Researcher: The target is a glyoxalase-like domain-containing protein from Rhodobacterales. Its site combines a helix, nearby strands and adjoining loops.

Target sequence: MLTLDHIALACTDLAASADLLSQMIGAPLQTGGQHPRYGTHNVLLGMGDIYLELIARDPDAAQTGRPTWFGLDHFTGPMRPANWICRTDDLGAERAKMPVDPGPAVPLTRGDLVWDITVPDDGSLPLDGGVPTLIQWAAGTRHPVDRLPDSTCRLQHWTVHHPQAQMLQNTLPLVDHRVQFVAGPARFAMTLQTPRGIVTL

Starting minibinder, 73 residues: MIEFKFDMPEKELAEAILEMIEKLYEAGRKGVEDMIEFIGIMLENNKDSLSEEHRKKLNEAFEKLVKKHEEMQ

Computed backbone of the complex, before any changes:
């Protein structure tokens, strides 16, 4: 079984975008960290049972010669929804159930956070984002939602637009009323309840 | 295609957009181009839910931001 773990917005300039997002939603974002393996950095927002990640390529990261992740090598334009991440207690079993391979499991750490996450070798999004990134937190890891301040923002809807939306809805082992599948060109939409009202991106 | 919508009271939406523009007006060139596009999409997607007074004020502020960006080195 999959559980929605977090959603990701991508941007090209993390500091400027974090400031804009904070103004839109009426809540401060929290410092995240760096992903040295993939040359990205992020800020975070606690939203109850899930969190939001705002992620960008890190201009100060050392060159690795490796593709980034979350499709960020080719990301341009304004801040927008870019990925979704679902957790499992058995990454190998759930990976095998996906309609396309979401990528090999990669062990990562950041501070005392320890996890395995599926990352395609080319850094792309599986099935153009229709298949989520899968994550398995190590036993005993305190989940980010248990550490982050509660922003009082809540995910109302996460919409996966995709040419194969019906197949994804029927095949993915995820039960979450916030997640919707809509036929159309691949993209994401996000609706949040926030201190400034309902916000859709 | 990117769609940005807000379902907040008109006054709060107009104030939020004005605050975002004001902050970007004081920012350096880095990142401003993408944020100008973002705010433009927000204004277009919400134009019918804003009063004539707020639409005029927001468009004037947005045009000033675009002009400032064009003058940046």
């Amino acid at each position: 079984m999959l559980t929605l773990d977090h959603i990701a917005l991508a941007c090209t300039d993390l500091a400027a975008s974090a400031d804009l997002l904070s103004q839109m939603i009426g809540a401060p974002l929290q410092t995240g960290g760096q992903h040295p393996r993939y040359g990205t950095h992020n800020v975070l927002l606690g939203m109850g049972d899930i969190y939001l990640e705002l992620i960008a390529r890190d201009p100060d990261a050392a060159q690795t010669g490796r593709p980034t992740w979350f499709g960020l090598d080719h990301f341009t334009g304004p801040m927008r929804p870019a990925n979704w991440i679902c957790r499992t207690d058995d990454l190998g079993a759930e990976r095998a159930k996906m309609p396309v391979d979401p990528g090999p499991a990669v062990p990562l750490t950041r501070g005392d956070l320890v996890w395995d996450i599926t990352v395609p070798d080319d850094g792309s999004l599986p099935l153009d984002g229709g298949v989520p990134t899968l994550i398995q937190w190590a036993a005993g890891t305190r989940h980010p939602v248990d550490r982050l301040p509660d922003s009082t923002c809540r995910l109302q809807h996460w919409t996966v637009h995709h040419p194969q939306a019906q197949m994804l809805q029927n095949t993915l082992p995820l039960v979450d009323h916030r997640v919707q599948f809509v036929a159309g060109p691949a993209r994401f939409a996000m609706t949040l309840q926030t201190p400034r009202g309902i916000v859709t991106l | 295609m990117i769609e940005f919508k807000f379902d907040m009271p008109e006054k709060e939406l107009a104030e939020a957009i004005l605050e975002m523009i004001e902050k970007l007006y004081e920012a350096g060139r880095k990142g401003v181009e993408d944020m100008i596009e973002f705010i433009g999409i927000m204004l277009e997607n919400n134009k019918d839910s804003l009063s004539e007074e707020h639409r005029k004020k927001l468009n004037e502020a947005f045009e000033k931001l675009v002009k400032k960006h064009e003058e940046m080195q």

How do they meet?

Modeller: Every structure and outcome here is computed, so any statement about binding is a prediction, with no measurement behind it. The binder's strand pairs with the backbone of target Ile198 and Thr200, while its first two helices cover a hydrophobic patch around target Leu20 and Met24.

Researcher: What does M20N, in the binder's first helix, do?

Modeller: It ranks lower, so the start remains the current lead. Binder Met20 rests against target Leu20, Gln23 and Met24, whereas the variant cannot be placed reliably. A short, polar asparagine probably covers that greasy surface poorly.

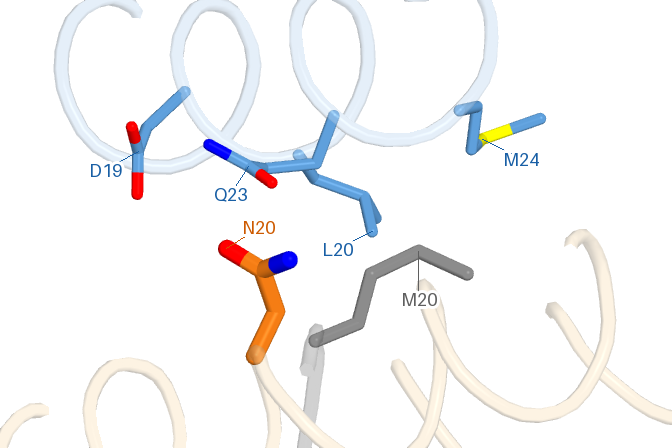
M20N is shown with the old side chain gray, the new one orange, and target Asp19, Leu20, Gln23 and Met24 blue. The close-ups each come from a single predicted structure, whose polar contacts are dashed; only those that persist from model to model count as bonds in the text.

Researcher: And M35P, in the second helix?

Modeller: The calculation strongly favors it, making it the current lead. Binder Met35 touched target Leu20, while Pro35 meets target Ala16. Binder Arg29 gains a salt bridge to target Asp13, and binder Asp34 settles against target Thr12 and hydrogen-bonds to the backbone of target Gly77. Proline often suits the start of a helix and may help position these neighbours.

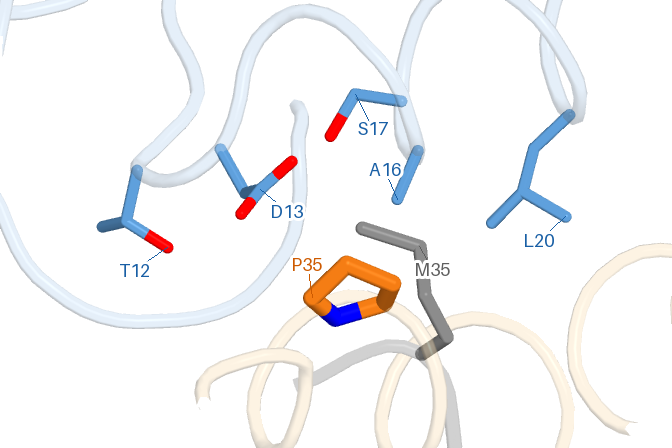
M35P is shown with target Thr12, Asp13, Ala16 and Leu20.

Researcher: How does E3D+R29L fare, with both edits in loops?

Modeller: It ranks far lower. Binder position 3 only grazes target Thr200 and Leu201 with either acid. Leucine at 29 loses the salt bridge to target Asp13, and binder Ala16 leaves target Arg196. The missing charge pair is a plausible cause, though this step cannot separate the edits.

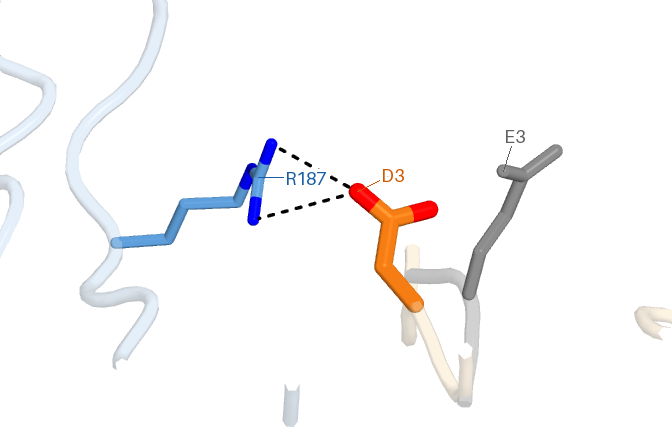
E3D is shown with target Arg187.

Researcher: What about K23R+V32R, in the first helix and the following loop?

Modeller: That pair is strongly disfavored. Binder Lys23 lay against target Asp19, and arginine forms a salt bridge there while reaching target Gln23. Binder Arg32 pairs with target Asp13, which valine only brushed. Despite these and other gains, binder Ala16 loses target Arg196 and binder Asp34 loses its hydrogen bond to target Gly77. The contacts do not readily explain so large a drop.

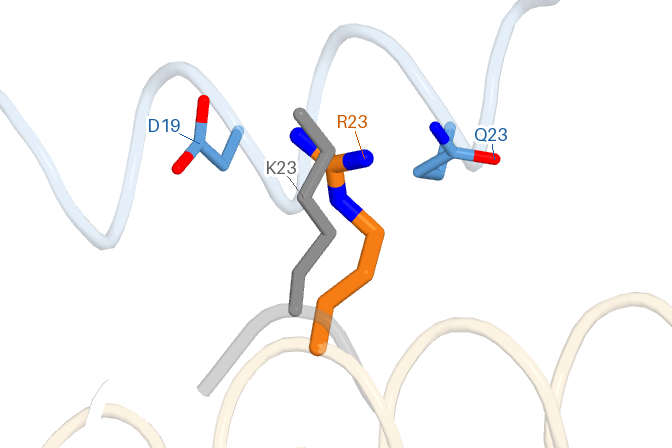
K23R appears beside target Asp19 and Gln23.

Researcher: And R29M alone?

Modeller: It ranks far below the current lead. Methionine is long but uncharged, and the salt bridge to target Asp13 disappears. So do binder Glu19's contact with target Gln23 and binder Asp34's hydrogen bond to target Gly77. With the leucine variant, this suggests that Arg29's charge matters.

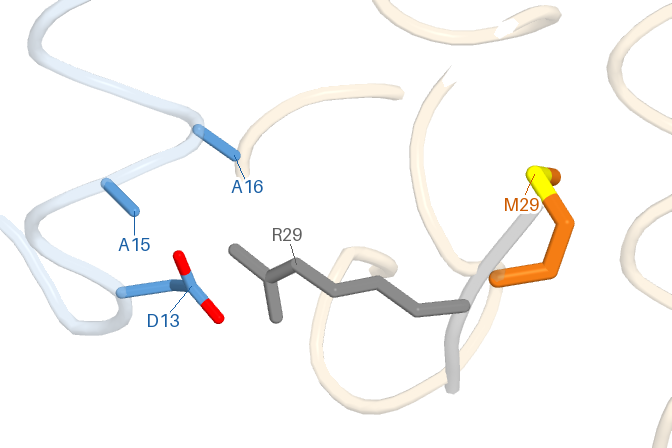
R29M is shown with target Asp13, Ala15 and Ala16.

Researcher: What happens with E19K+G31Y?

Modeller: The calculation strongly disfavors it and gives no dependable binding arrangement. Binder Glu19, in the first helix, had touched target Gln23 and paired with target Arg196, while the binder's loop residue Gly31 skimmed target Asp13. Tyrosine might crowd or strain that loop, but this step cannot distinguish that from the charge reversal.

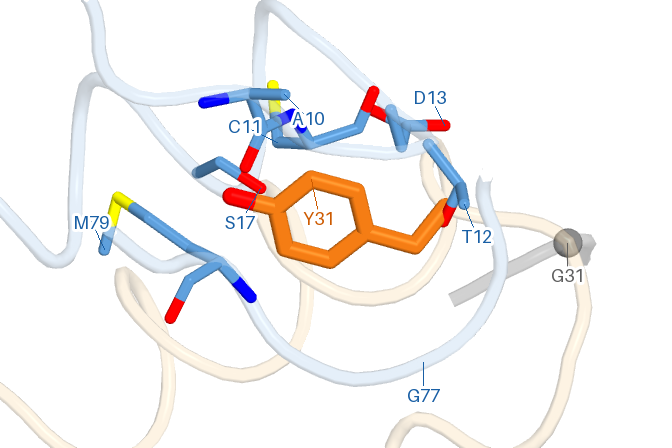
G31Y is laid onto the earlier design's pose, with target Thr12, Asp13, Gly77 and Met79 among the residues drawn.

Researcher: How about E19D?

Modeller: The ranking is essentially unchanged, so the M35P design stays the current lead. The shorter acid still touches target Gln23 but gives up the salt bridge to target Arg196, which therefore seems dispensable.

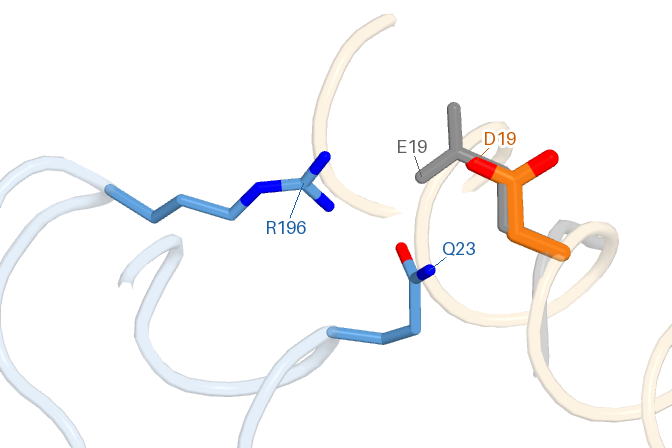
E19D appears with target Gln23 and Arg196.

Researcher: Where does F6Y+I39E land, with edits in the strand and second helix?

Modeller: Far lower, and its placement is uncertain. Binder Phe6 had nestled against target Met24 and Val199, and binder Ile39 against target Leu20. Both edits bring polar groups to hydrophobic contacts, where shedding water is probably costly. Either could be responsible.

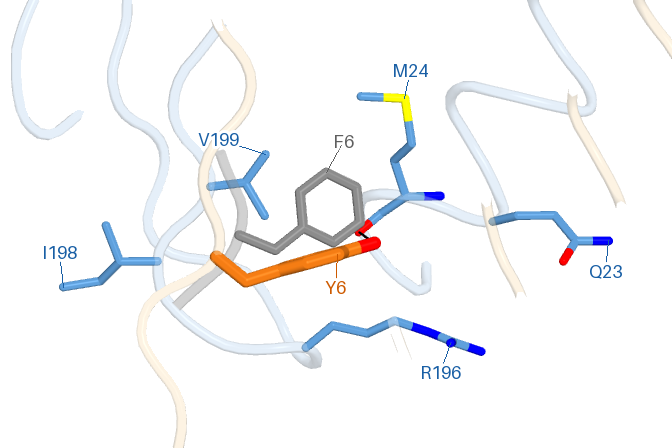
F6Y is shown with target Gln23, Met24, Arg196, Ile198 and Val199.

Researcher: And L24V+F38A, in the first and second helices?

Modeller: This step is heavily disfavored, with no trustworthy model of the complex. Binder Leu24 had touched target Ala16 and Leu20, while binder Phe38 spanned target Leu20, Met24, Pro78, Met79 and Leu201. Shrinking both probably hollows out the interface, though their shares are unknown.

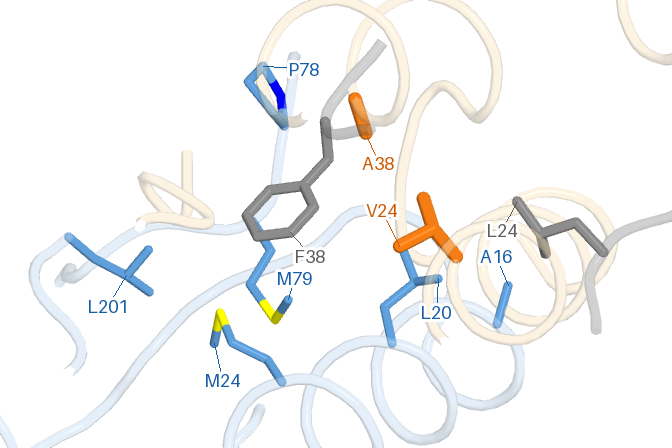
L24V+F38A is laid onto the earlier design's pose beside target Ala16, Leu20, Met24, Pro78, Met79 and Leu201.

Researcher: What does E19H do?

Modeller: It ranks about level and is not kept. Histidine retains the contact with target Gln23 without bridging to target Arg196. Binder Ala16 also leaves that arginine, while binder Ile2 reaches target Arg80. Again, position 19 does not appear to need an acid.

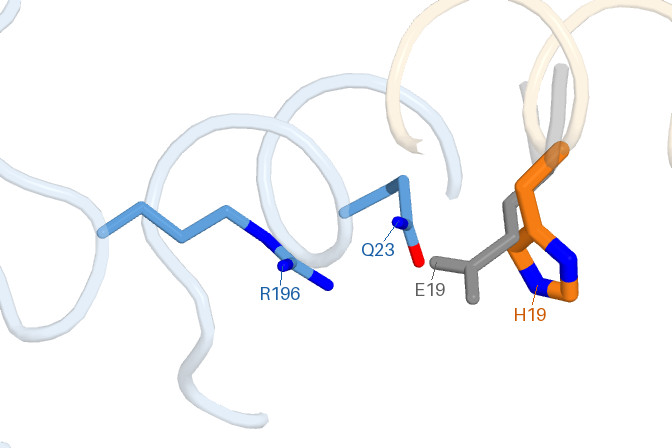
E19H is shown with target Gln23 and Arg196.

Researcher: How about F4I+A16V, just before the strand and in the first helix?

Modeller: The pair ranks higher and joins M35P in the current lead. Binder Ile4 keeps phenylalanine's contact with target Leu201. Binder Val16 touches target Arg196, as alanine did, and also reaches target Gln23. Binder Ile2 and Asp7 gain contacts with target Arg80 and Ile198 respectively, while binder Glu19 loses its salt bridge. Valine may fill the space better, but the gain belongs to the pair.

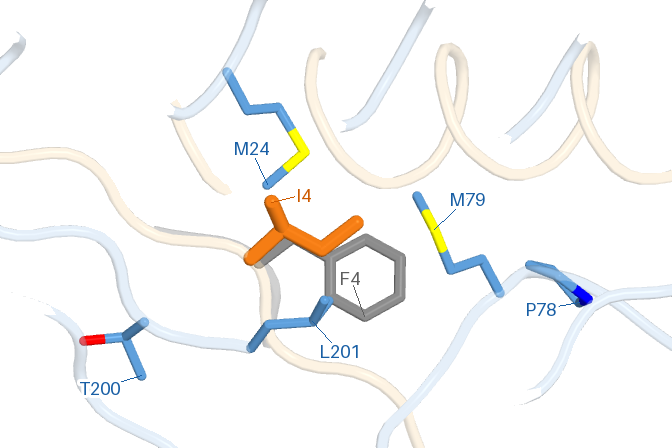
F4I appears with target Met24, Pro78, Met79, Thr200 and Leu201.

Researcher: And D7E+V16A, which lengthens a strand residue and restores alanine?

Modeller: There is little difference in rank, so the current lead stands. Binder Glu7 keeps the contact and backbone hydrogen bond with target Ile198, a bond either acid can supply. Binder Ala16 loses target Gln23, binder Ile41 leaves target Pro78, and binder Glu19 regains its salt bridge. Valine seems inessential, unless the edits offset each other.

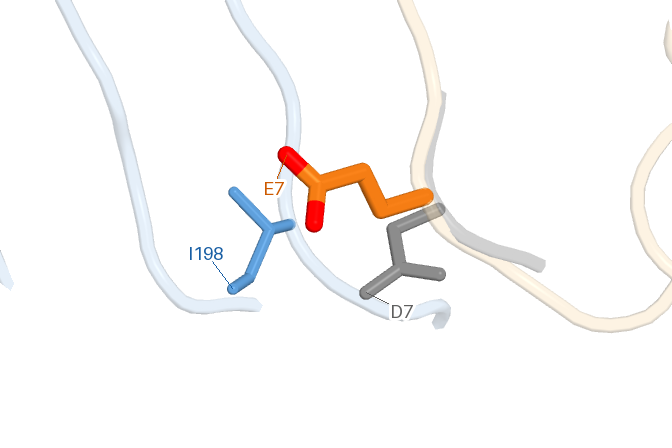
D7E is shown beside target Ile198.

Researcher: What comes of K23N?

Modeller: It is neither favored nor disfavored, and lysine stays. Binder Lys23 forms a salt bridge with target Asp19 in the current lead, whereas asparagine merely brushes target Gln23. Binder Val16 also loses its contact with that glutamine. The salt bridge apparently adds little, perhaps because water competes for both charges.

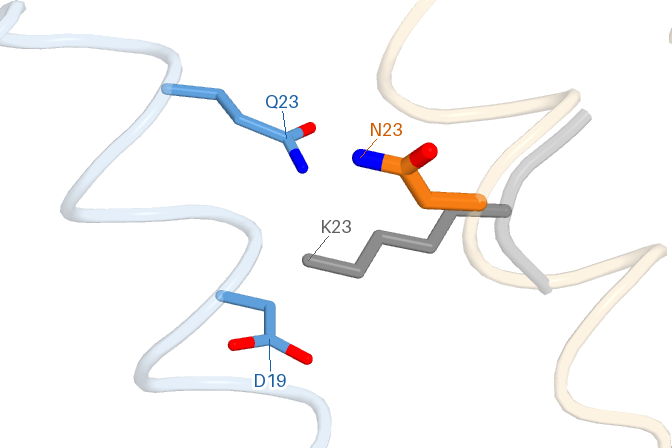
K23N appears with target Asp19 and Gln23.

Researcher: How does F6L+E19K fare?

Modeller: The calculation favors it, and both edits enter the current lead. Binder Leu6 preserves the contacts with target Met24 and Val199, and binder Lys19 still lies against target Gln23. Binder Glu12 now meets target Arg196, while binder Ile41 leaves target Pro78. Leucine may fit more comfortably, or lysine may leave that arginine freer for Glu12, but neither edit is isolated. Lysine's acceptance here points toward G31Y as the earlier difficulty, although the surrounding sequence differs.

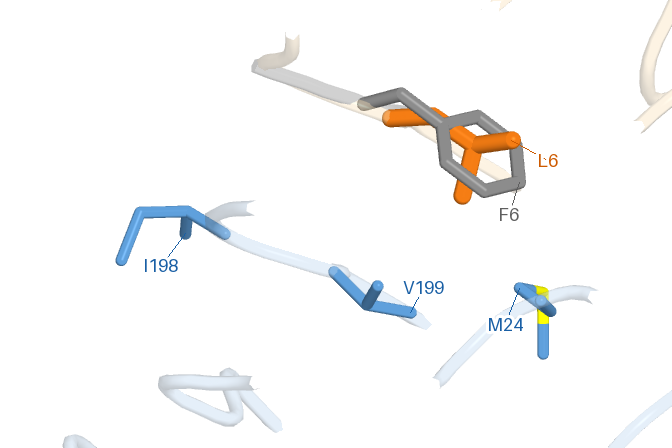
F6L is shown with target Met24, Ile198 and Val199.

Researcher: And K23R+P35Y?

Modeller: It ranks lower. Binder Arg23 turns lysine's contact with target Asp19 into a salt bridge and reaches target Gln23. Where proline touched target Ala16, binder Tyr35 spreads over target Asp13, Ala16, Ser17 and Leu20, hydrogen-bonding to target Thr12 and the Asp13 backbone. However, binder Phe38 and Ile39 lose target Leu20, and binder Asp34 no longer rests against target Thr12. Tyrosine may displace more useful contacts, though both variants carrying K23R rank lower, so arginine could contribute.

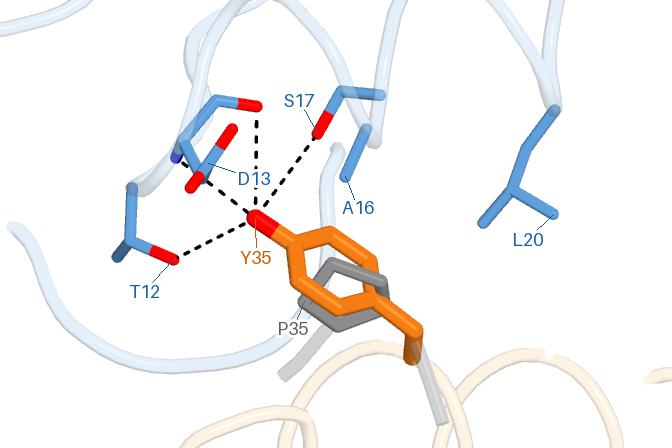
P35Y appears with target Thr12, Asp13, Ala16, Ser17 and Leu20.

Researcher: Which design ranks highest overall?

Modeller: The one carrying F4I+F6L+A16V+E19K+M35P, which ranks far above the start and has a confidently predicted interface.

Its sequence: MIEIKLDMPEKELAEVILKMIEKLYEAGRKGVEDPIEFIGIMLENNKDSLSEEHRKKLNEAFEKLVKKHEEMQ

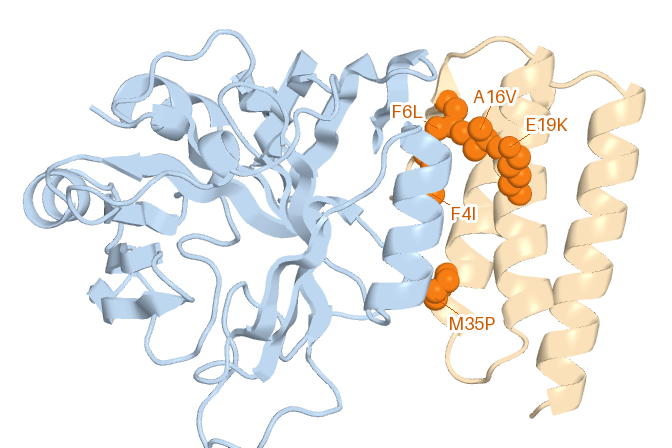
The whole final complex is shown with the target pale blue, the binder pale orange, and side chains that differ from the start as orange spheres.

Researcher: What does this target want from a binder?

Modeller: The predictions favor hydrophobic cover over target Leu20 and Met24, supplied by binder Leu6, Met20, Leu24, Phe38 and Ile39. Alongside it, binder positions 5 and 7 pair through their backbones with target Thr200 and Ile198. They also favor binder Arg29 opposite target Asp13, and proline at binder position 35, beside Asp34's hydrogen bond to target Thr12.

Binder position 19 accepts varied polar or charged side chains, position 16 takes alanine or valine, and position 23 takes lysine or asparagine. The calculation disfavors removing Arg29's charge or placing asparagine at binder position 20. Paired edits also caution against polar groups or cavities in the hydrophobic patch, and against bulky rings at binder positions 31 and 35. Extra salt bridges alone are no guarantee of better predicted binding.